# Designing a nanobody against a ComF family protein

The target is a ComF family protein from Clostridium botulinum.

Target sequence, which may be one domain of the protein: ISLVSSVYYSGNVKELILKLKYKSEFISGKAFINYMMDTIDIHHIKFDIITYVPSSKKALKERGYNQGEYLAKLVAEKTNKKVVKVLEKSKKTKDQIGLTKNQRWENLKNSFKCVDINKIQGKNILLVDDVLTTGATTFYCSKEMILNGAKDVSILTVAKSTL

Starting nanobody, numbered sequentially and not by an antibody scheme: EVQLAESGGGLVEPGGSLRLSCAASGRTSNIYYLGWGRQAPGKQRELVATIDEDGSPYYVDSVKGRFTISRDNAKNTVYLQMNSLKPEDTAVYYCNAVKISRSGRMSRSWGQGTQVTVSS

Structure prediction before any mutation:
């Protein structure tokens, strides 16, 4: 059992995540919030602030919003915690389709920078994203925050890819 | 859990050197980062230097070129060599360890600190 995902990626979950990613359906996000809150409760995840995996400029133009930010705001409403932007992408990355595991990790190395380090100093941070694949994205996000003074980084995703 | 024991602090003149050491004991098997932070009077604690399990160091700008972090994985010990010390380096220096779990959660623990004073 992993602290990083609320559900496994399956046929019905895949459809809901695609609706969230590409059609901006708030109903899909609300279908996931109960699973996310159960995960927080079952694992006793403690945090002071919430942040999210940043989107690339390309993804923001295509979708019009950051799915992780939307999910983070839903968790914030349920927990009465603040959502803070503390990460941005700092360089272009290749698409991860077709990359090996080593290539995916190299593709994401040094891709993230903190943009508001005074807000993370000594804080317990909940990092939110929609899907966990290899863990490379969330690892490098967590690394950047830890090296800039965060106390604790817990990772919460809606789903974990098994493929 | 993890216990961190700092040593090597003291009084030194400007331009001098000190070497801090920190031994980690207890549950040490999943420590990924070891490092040092400091807290000057009236200031927030700040990170100074961090070293990962592969020996790759990270420094804040104010100490680059003057401080060197190293670790001995066999002894679970981290060192901070501090050269060209300045009065503004005066602080309590805290060892810290960052663990990483199977799920990727990172968490930091701090030692109790050792005083470094740089004055004439």
């Amino acid at each position: 059992i992993s602290l990083v995902s609320s559900v496994y990626y399956s046929g019905n979950v895949k459809e809901l995540i695609l609706k969230l990613k590409y059609k901006s359906e708030f109903i899909s996000g609300k279908a996931f919030i109960n699973y996310m809150m159960d995960t927080i409760d079952i694992h006793h995840i403690k945090f002071d602030i919430i942040t999210y995996v940043p989107s690339s400029k390309k993804a923001l133009k295509e979708r019009g919003y950051n799915q992780g930010e939307y999910l983070a705001k839903l968790v914030a409403e349920k927990t009465n915690k603040k959502v803070v932007k503390v990460l941005e992408k700092s360089k272009k990355t290749k698409d991860q389709i077709g990359l090996t595991k080593n290539q995916r990790w190299e593709n994401l190395k040094n891709s993230f920078k903190c943009v508001d380090i005074n807000k993370i100093q000594g804080k317990n941070i909940l990092l939110v994203d929609d899907v966990l694949t290899t863990g490379a994205t969330t690892f490098y996000c967590s690394k950047e925050m830890i090296l800039n003074g965060a106390k604790d980084v817990s990772i919460l995703t809606v789903a974990k890819s098994t493929l | 859990e993890v216990q961190l024991a700092e040593s090597g602090g003291g009084l030194v003149e400007p331009g001098g050197s000190l070497r801090l050491s920190c031994a980690a004991s207890g549950r040490t098997s999943n420590i990924y980062y070891l490092g040092w932070g400091r807290q000057a009077p009236g200031k927030q604690r700040e990170l100074v230097a961090t070293i990962d399990e592969d020996g790759s160091p990270y420094y804040v700008d104010s100490v680059k070129g003057r401080f060197t972090i190293s670790r001995d994985n066999a002894k679970n010990t981290v060192y901070l060599q501090m050269n060209s010390l300045k009065p503004e380096d005066t602080a309590v220096y805290y060892c810290n360890a960052v663990k990483i779990s199977r799920s990727g959660r990172m968490s930091r623990s701090w030692g109790q600190g050792t005083q470094v004073t740089v004055s004439s």

Every structure, gain, loss and neutral effect described here is computed rather than measured.

Candidate 1. What does Met106Tyr do in the nanobody's CDR3 loop? Result: Predicted binding is much weaker, and the starting design remains the baseline. Met106 nestles against the target's Phe139, Ser142, Lys143 and Ile146, all on a helix, while its backbone hydrogen-bonds to that of target Val153. With tyrosine, the calculation finds no reliable bound arrangement. A flexible methionine can probably follow the contours of this site in a way that a broad, rigid ring cannot.

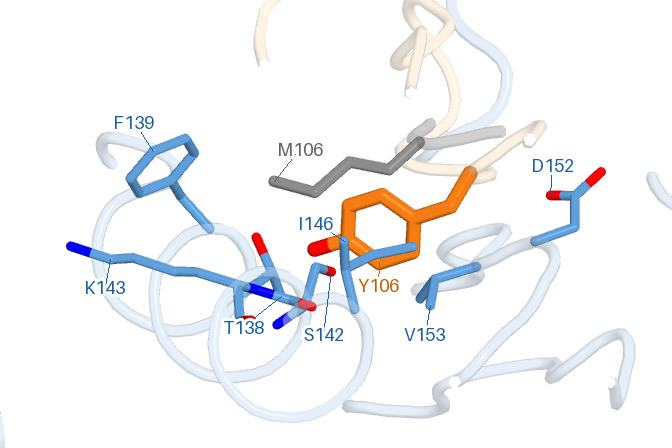
Met106Tyr near target Phe139, Ser142, Lys143, Ile146 and Val153, with the old side chain in gray, the new one in orange and target residues in blue. Each close-up shows one of several predicted models, with close polar atoms joined by dashes; the text goes by what most predictions agree on, which may be fewer bonds.

Candidate 2. How does Ser107Tyr fare, one position along CDR3? Result: Predicted binding is essentially unchanged, so serine stays. Ser107 only grazes the target's Lys151 and Asp152, and tyrosine does the same. There seems to be room for the larger side chain, but little for it to grip.

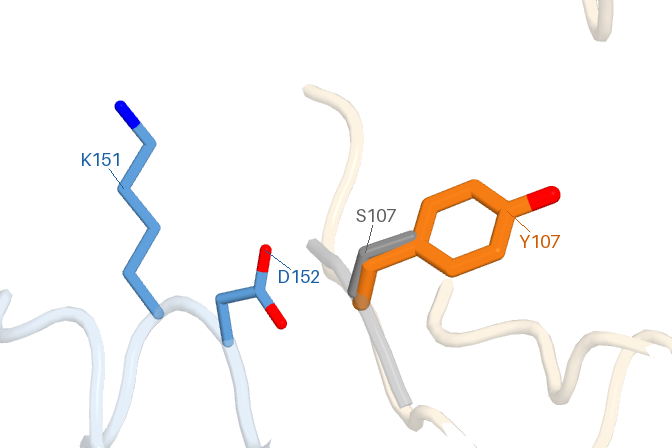
Ser107Tyr beside target Lys151 and Asp152.

Candidate 3. What happens when Arg105Glu reverses a charge in CDR3? Result: The calculation strongly disfavors it, and the baseline holds. Arg105 forms a salt bridge with target Asp152 and a hydrogen bond with target Ser154. The glutamate candidate cannot be placed on the target with confidence. A likely reason is that it would bring a negative charge close to the negative Asp152.

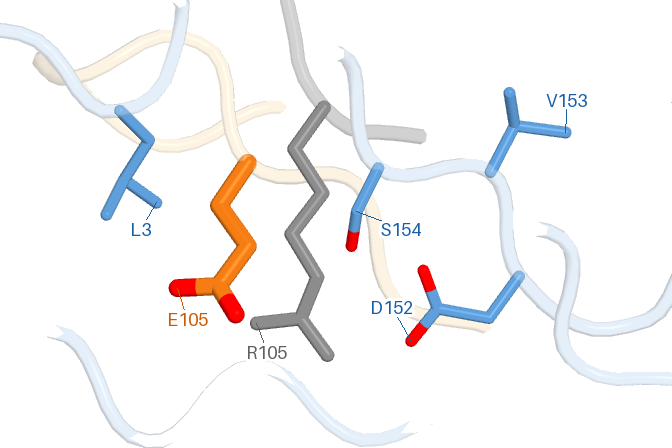
Arg105Glu with target Leu3, Asp152, Val153 and Ser154.

Candidate 4. What about a neutral amide at the same position, Arg105Asn? Result: This replacement is expected to enhance affinity, and it enters the baseline. Asparagine gives up the salt bridge to target Asp152, rests against target Ser154 and hydrogen-bonds to the backbone of target Ile155. The salt bridge is therefore dispensable in the model. A short polar side chain appears well suited to this strand of the target, where it can reach the main chain without introducing a repelling charge.

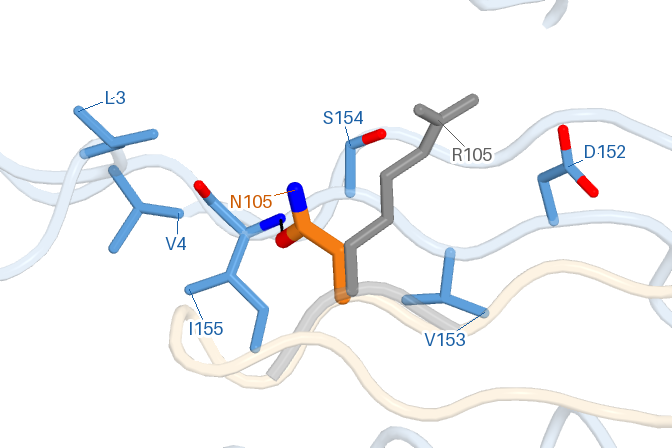
Arg105Asn alongside target Asp152, Val153, Ser154 and Ile155.

Candidate 5. How does the design respond to Thr50Lys in CDR2? Result: There is a large predicted loss, so threonine is kept. Thr50 sits against Leu147 on the target helix, and with lysine no convincing complex emerges. A long, charged side chain is probably hard to accommodate against leucine, since burying a charge means stripping away its water.

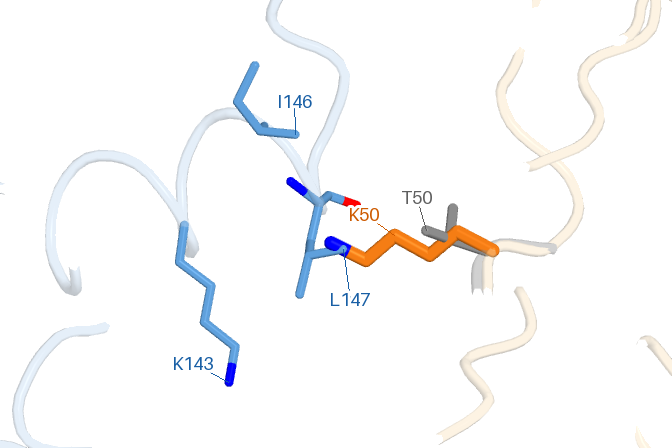
Thr50Lys near target Lys143, Ile146 and Leu147.

Candidate 6. What is the effect of Tyr33Asp in CDR1? Result: It is expected to reduce affinity sharply and is not carried forward. The ring of Tyr33 covers the target's Ile146 and Leu147, whereas the aspartate candidate has no dependable position on the target. Aspartate is short and charged, so it presumably offers these two hydrophobic residues little in place of the ring.

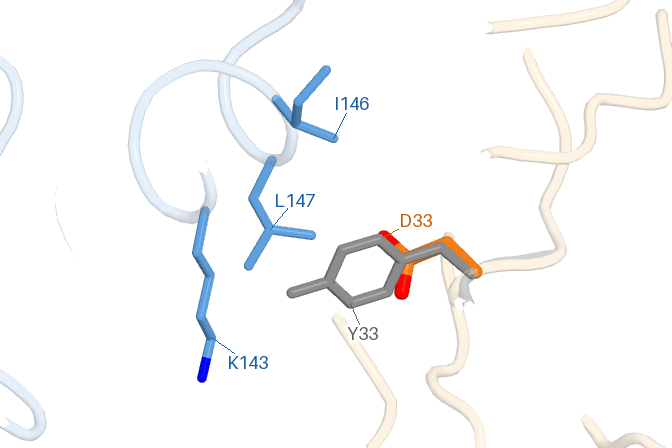
Tyr33Asp with target Lys143, Ile146 and Leu147.

Candidate 7. Does Glu53Asn in CDR2 make a difference? Result: Predicted binding is stronger, and the baseline becomes Glu53Asn + Arg105Asn. Neither glutamate nor asparagine makes a lasting contact with the target, so the contacts do not explain the gain. Removing a negative charge might alter longer-range electrostatics or the loop's preferred shape, but that is conjecture.

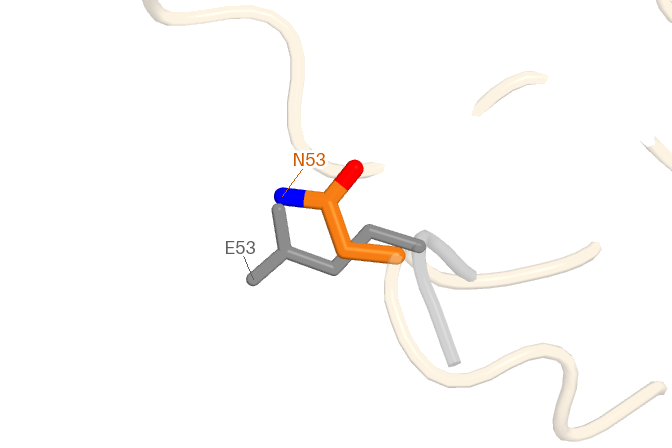
Glu53Asn, with no target residue close enough to be drawn.

Candidate 8. What follows when Gly104Ile adds a side chain to CDR3? Result: Predicted binding is far weaker, and glycine stays. Gly104 makes only glancing contact with target Ile155, yet with isoleucine the model no longer settles on a binding mode. Glycine allows close approaches and backbone angles that are difficult for a branched residue. Isoleucine may crowd the target, distort the loop or do both.

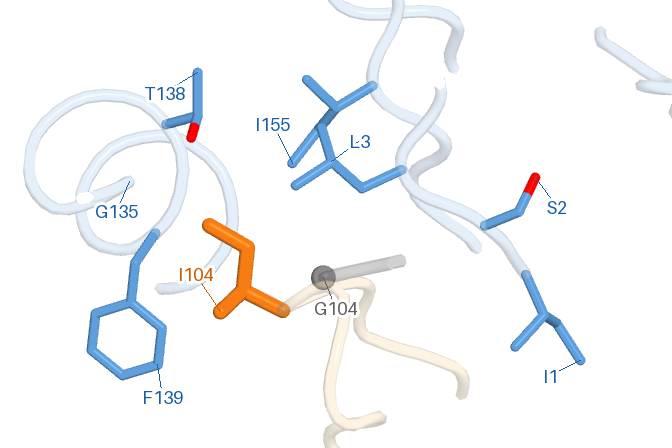
Gly104Ile among target residues including Ser2, Leu3, Thr138, Phe139 and Ile155.

Candidate 9. How does the charge reversal Arg108Glu fare in CDR3? Result: It brings a large predicted loss and is set aside. Arg108 hydrogen-bonds to the backbone of target Ile146 and Ala150 and lies along target Lys151. Its own backbone also bonds to that of Lys151 and to target Asp152. With glutamate, the placement of the nanobody becomes uncertain. Arginine can donate hydrogen bonds to backbone carbonyls near the end of a helix, and the shorter glutamate cannot, which plausibly accounts for the loss.

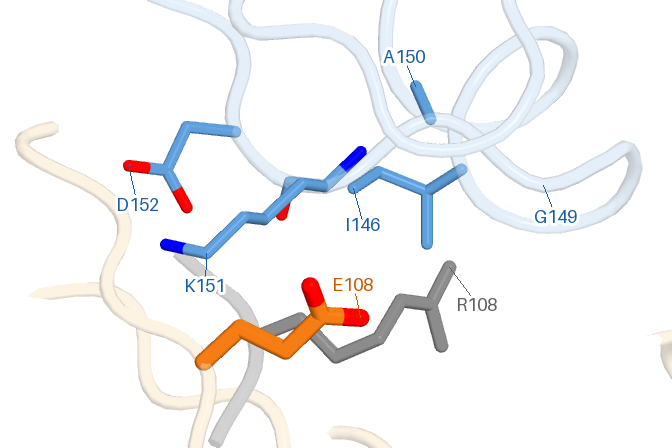
Arg108Glu near target Ile146, Gly149, Ala150, Lys151 and Asp152.

Candidate 10. What does the extra methyl group of Ser103Thr do in CDR3? Result: The calculation shows no clear preference, and the baseline is unchanged. In that baseline, Ser103 rests against target Ser2, while threonine instead just brushes target Ile155. The shift suggests that this part of the loop can rearrange its contacts at little cost.

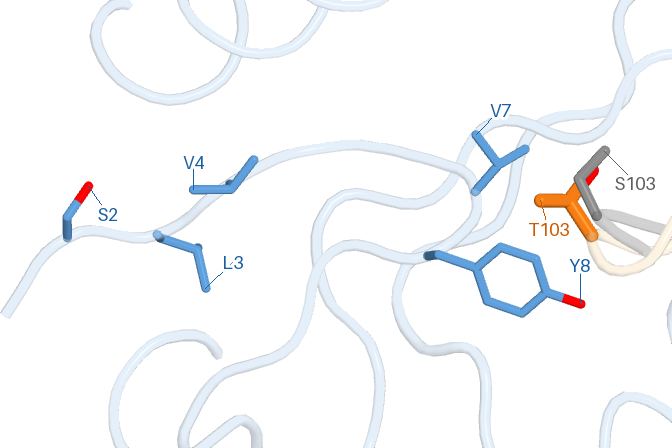
Ser103Thr with target Ser2, Leu3, Val4, Val7 and Tyr8.

Candidate 11. What happens with a long, uncharged side chain at nanobody position 108, Arg108Met? Result: This is strongly disfavored by the calculation, so arginine remains. Methionine could in principle lie along target Lys151, but it cannot reproduce arginine's hydrogen bonds to the backbone of target Ile146 and Ala150, and no trustworthy complex is found. Taken with Arg108Glu, this suggests that the arginine head group itself matters, and that avoiding a negative charge is not enough.

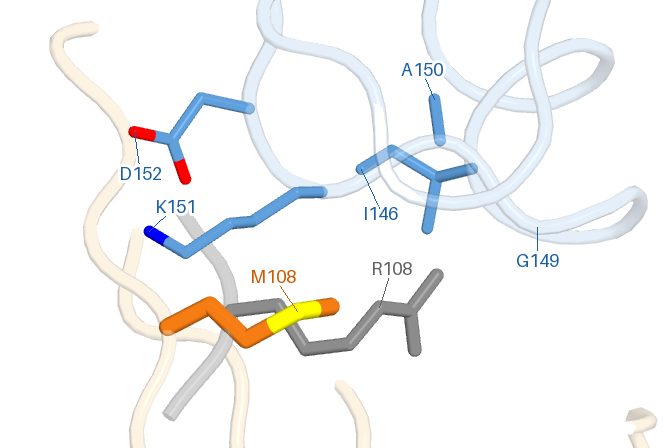
Arg108Met beside target Ile146, Gly149, Ala150, Lys151 and Asp152.

Candidate 12. Where does Tyr32Thr in CDR1 leave the design? Result: Affinity is expected to fall steeply, and tyrosine is retained. Tyr32 leans on the target's Phe139, pairing two aromatic side chains. The threonine candidate lacks a well-defined bound structure, probably because its small side chain cannot supply the same reach or contact surface.

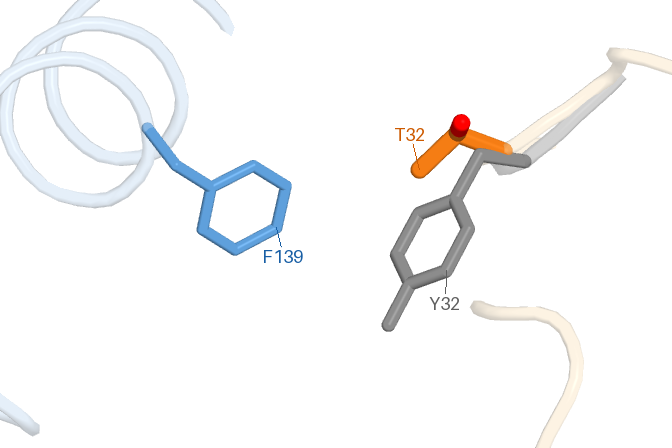
Tyr32Thr next to target Phe139.

Candidate 13. What comes of Val98Tyr in CDR3? Result: The predicted loss is large, and the baseline keeps valine. Val98 makes a hydrophobic contact with target Ile146, and with tyrosine the nanobody cannot be positioned reliably. The nanobody's Tyr33, Met106 and Arg108 also converge on Ile146, so there may be no room for another ring.

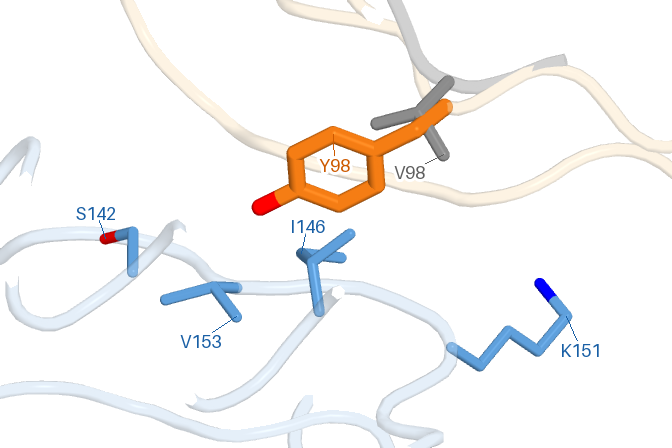
Val98Tyr with target Ser142, Ile146, Lys151 and Val153.

Candidate 14. How does Tyr33Met, a flexible chain in place of a CDR1 ring, compare? Result: It is favored by the calculation and joins Glu53Asn + Arg105Asn in the baseline. Methionine preserves tyrosine's contacts with target Ile146 and Leu147 and also reaches target Lys143. Its neighbors adjust too: nanobody Tyr32 now touches and hydrogen-bonds to Lys143, and nanobody Asp52 forms a salt bridge with it. In exchange, packing is lost between nanobody Leu47 and target Leu147, and between nanobody Tyr58 and target Lys143. Methionine seems to provide the hydrophobic cover that aspartate could not, while being slim enough to let polar partners gather around the lysine.

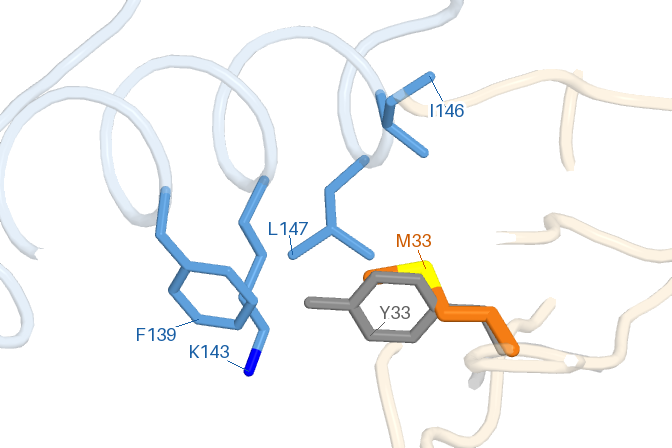
Tyr33Met near target Phe139, Lys143, Ile146 and Leu147.

Candidate 15. What does removing a hydroxyl through Ser103Ala do in CDR3? Result: Predicted binding stays about level, and serine is kept. In the current baseline, Ser103 shares a backbone-to-backbone hydrogen bond with target Ser2. Alanine instead lies against target Ser2, Leu3 and Val4. The two arrangements may be worth about the same, and as with threonine, the exact contacts here seem to matter little.

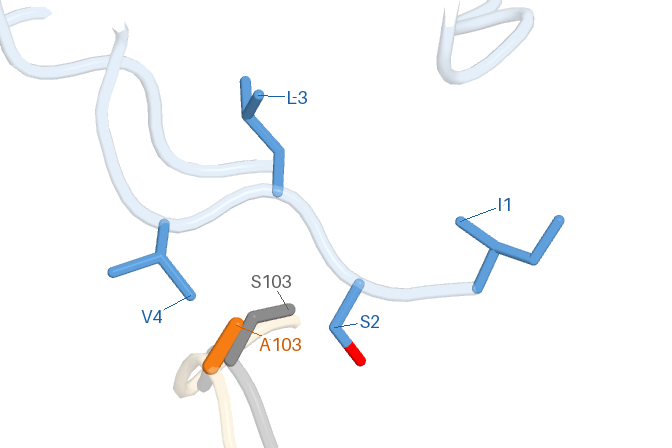
Ser103Ala alongside target Ile1, Ser2, Leu3 and Val4.

Candidate 16. Does Ser101Met in CDR3 change the picture? Result: The predicted effect is neutral, and the replacement is not adopted. Ser101 only skims target Ile1, and methionine finds no persistent partner. A hydrogen bond appears elsewhere, between nanobody Ser107 and target Asp152, without a clear computed benefit.

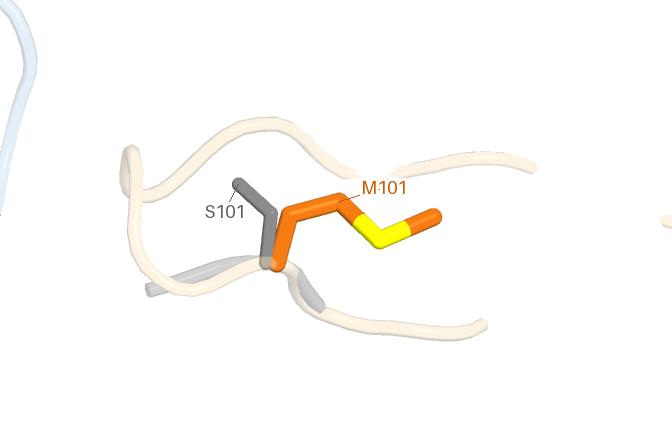
Ser101Met, with no target residue near enough to be shown.

Candidate 17. What about a polar amide at that position, Ser101Gln? Result: Expected affinity is much the same, so the baseline stands. Glutamine loses serine's faint contact with target Ile1 and forms no stable one of its own. Since serine, methionine and glutamine all fare alike, this side chain probably contributes little to the interface.

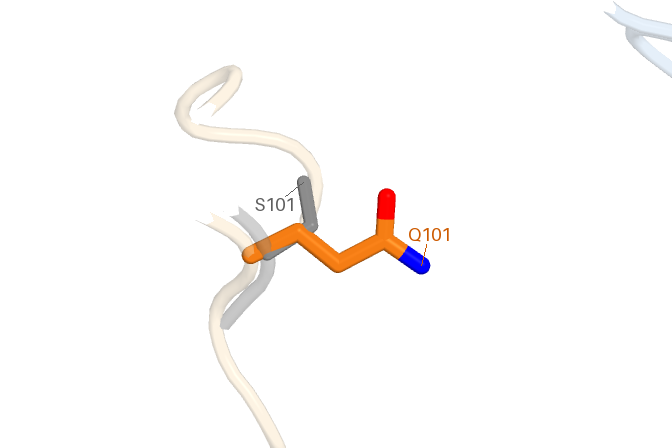
Ser101Gln, with no target residue close enough to appear.

The best design overall is Tyr33Met + Glu53Asn + Arg105Asn. Its predicted binding is much stronger than that of the starting nanobody, and its interface is modelled with confidence.

Final sequence: EVQLAESGGGLVEPGGSLRLSCAASGRTSNIYMLGWGRQAPGKQRELVATIDNDGSPYYVDSVKGRFTISRDNAKNTVYLQMNSLKPEDTAVYYCNAVKISRSGNMSRSWGQGTQVTVSS

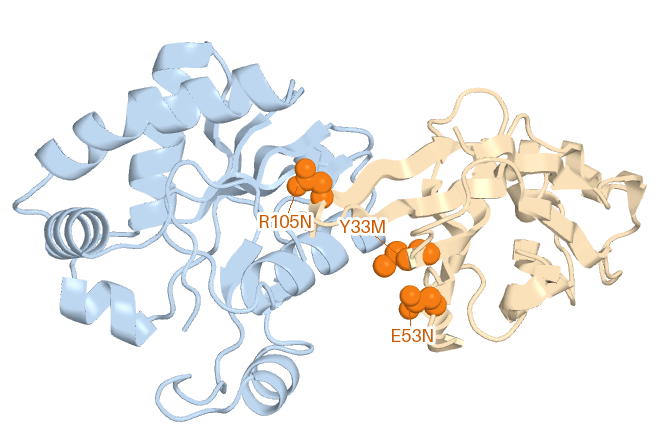
The whole final complex, with the target in pale blue, the nanobody in pale orange and the side chains from Tyr33Met + Glu53Asn + Arg105Asn as orange spheres.

What does this target want from a binder? The predictions favor close, largely hydrophobic cover for the target helix bearing Phe139, Ile146 and Leu147. From the nanobody, Tyr32 and Ile100 meet Phe139, Val98 meets Ile146, and Thr50 and Tyr58 meet Leu147, while flexible methionines at 33 and 106 each span several helix residues. Target Lys143 takes polar partners as well, with a salt bridge from nanobody Asp52 and hydrogen bonds from Tyr32 and Tyr58.

Along the adjoining target loop and strand, the predictions favor hydrogen bonds to the backbone. These come from the nanobody's arginine at 108, a neutral asparagine at 105 and the main chain of CDR3. Nanobody position 104 is best left as glycine on this evidence, and asparagine is preferred to glutamate at 53 for reasons the contacts do not reveal. Positions 101, 103 and 107 tolerate the replacements tried but show no predicted gain.

The nanobody changes to avoid, according to the calculation, are acidic residues at 33, 105 or 108, lysine at 50, tyrosine at 98 or 106, and isoleucine at 104. It also disfavors trading the ring at 32 for threonine, or the hydrogen-bonding arginine at 108 for methionine.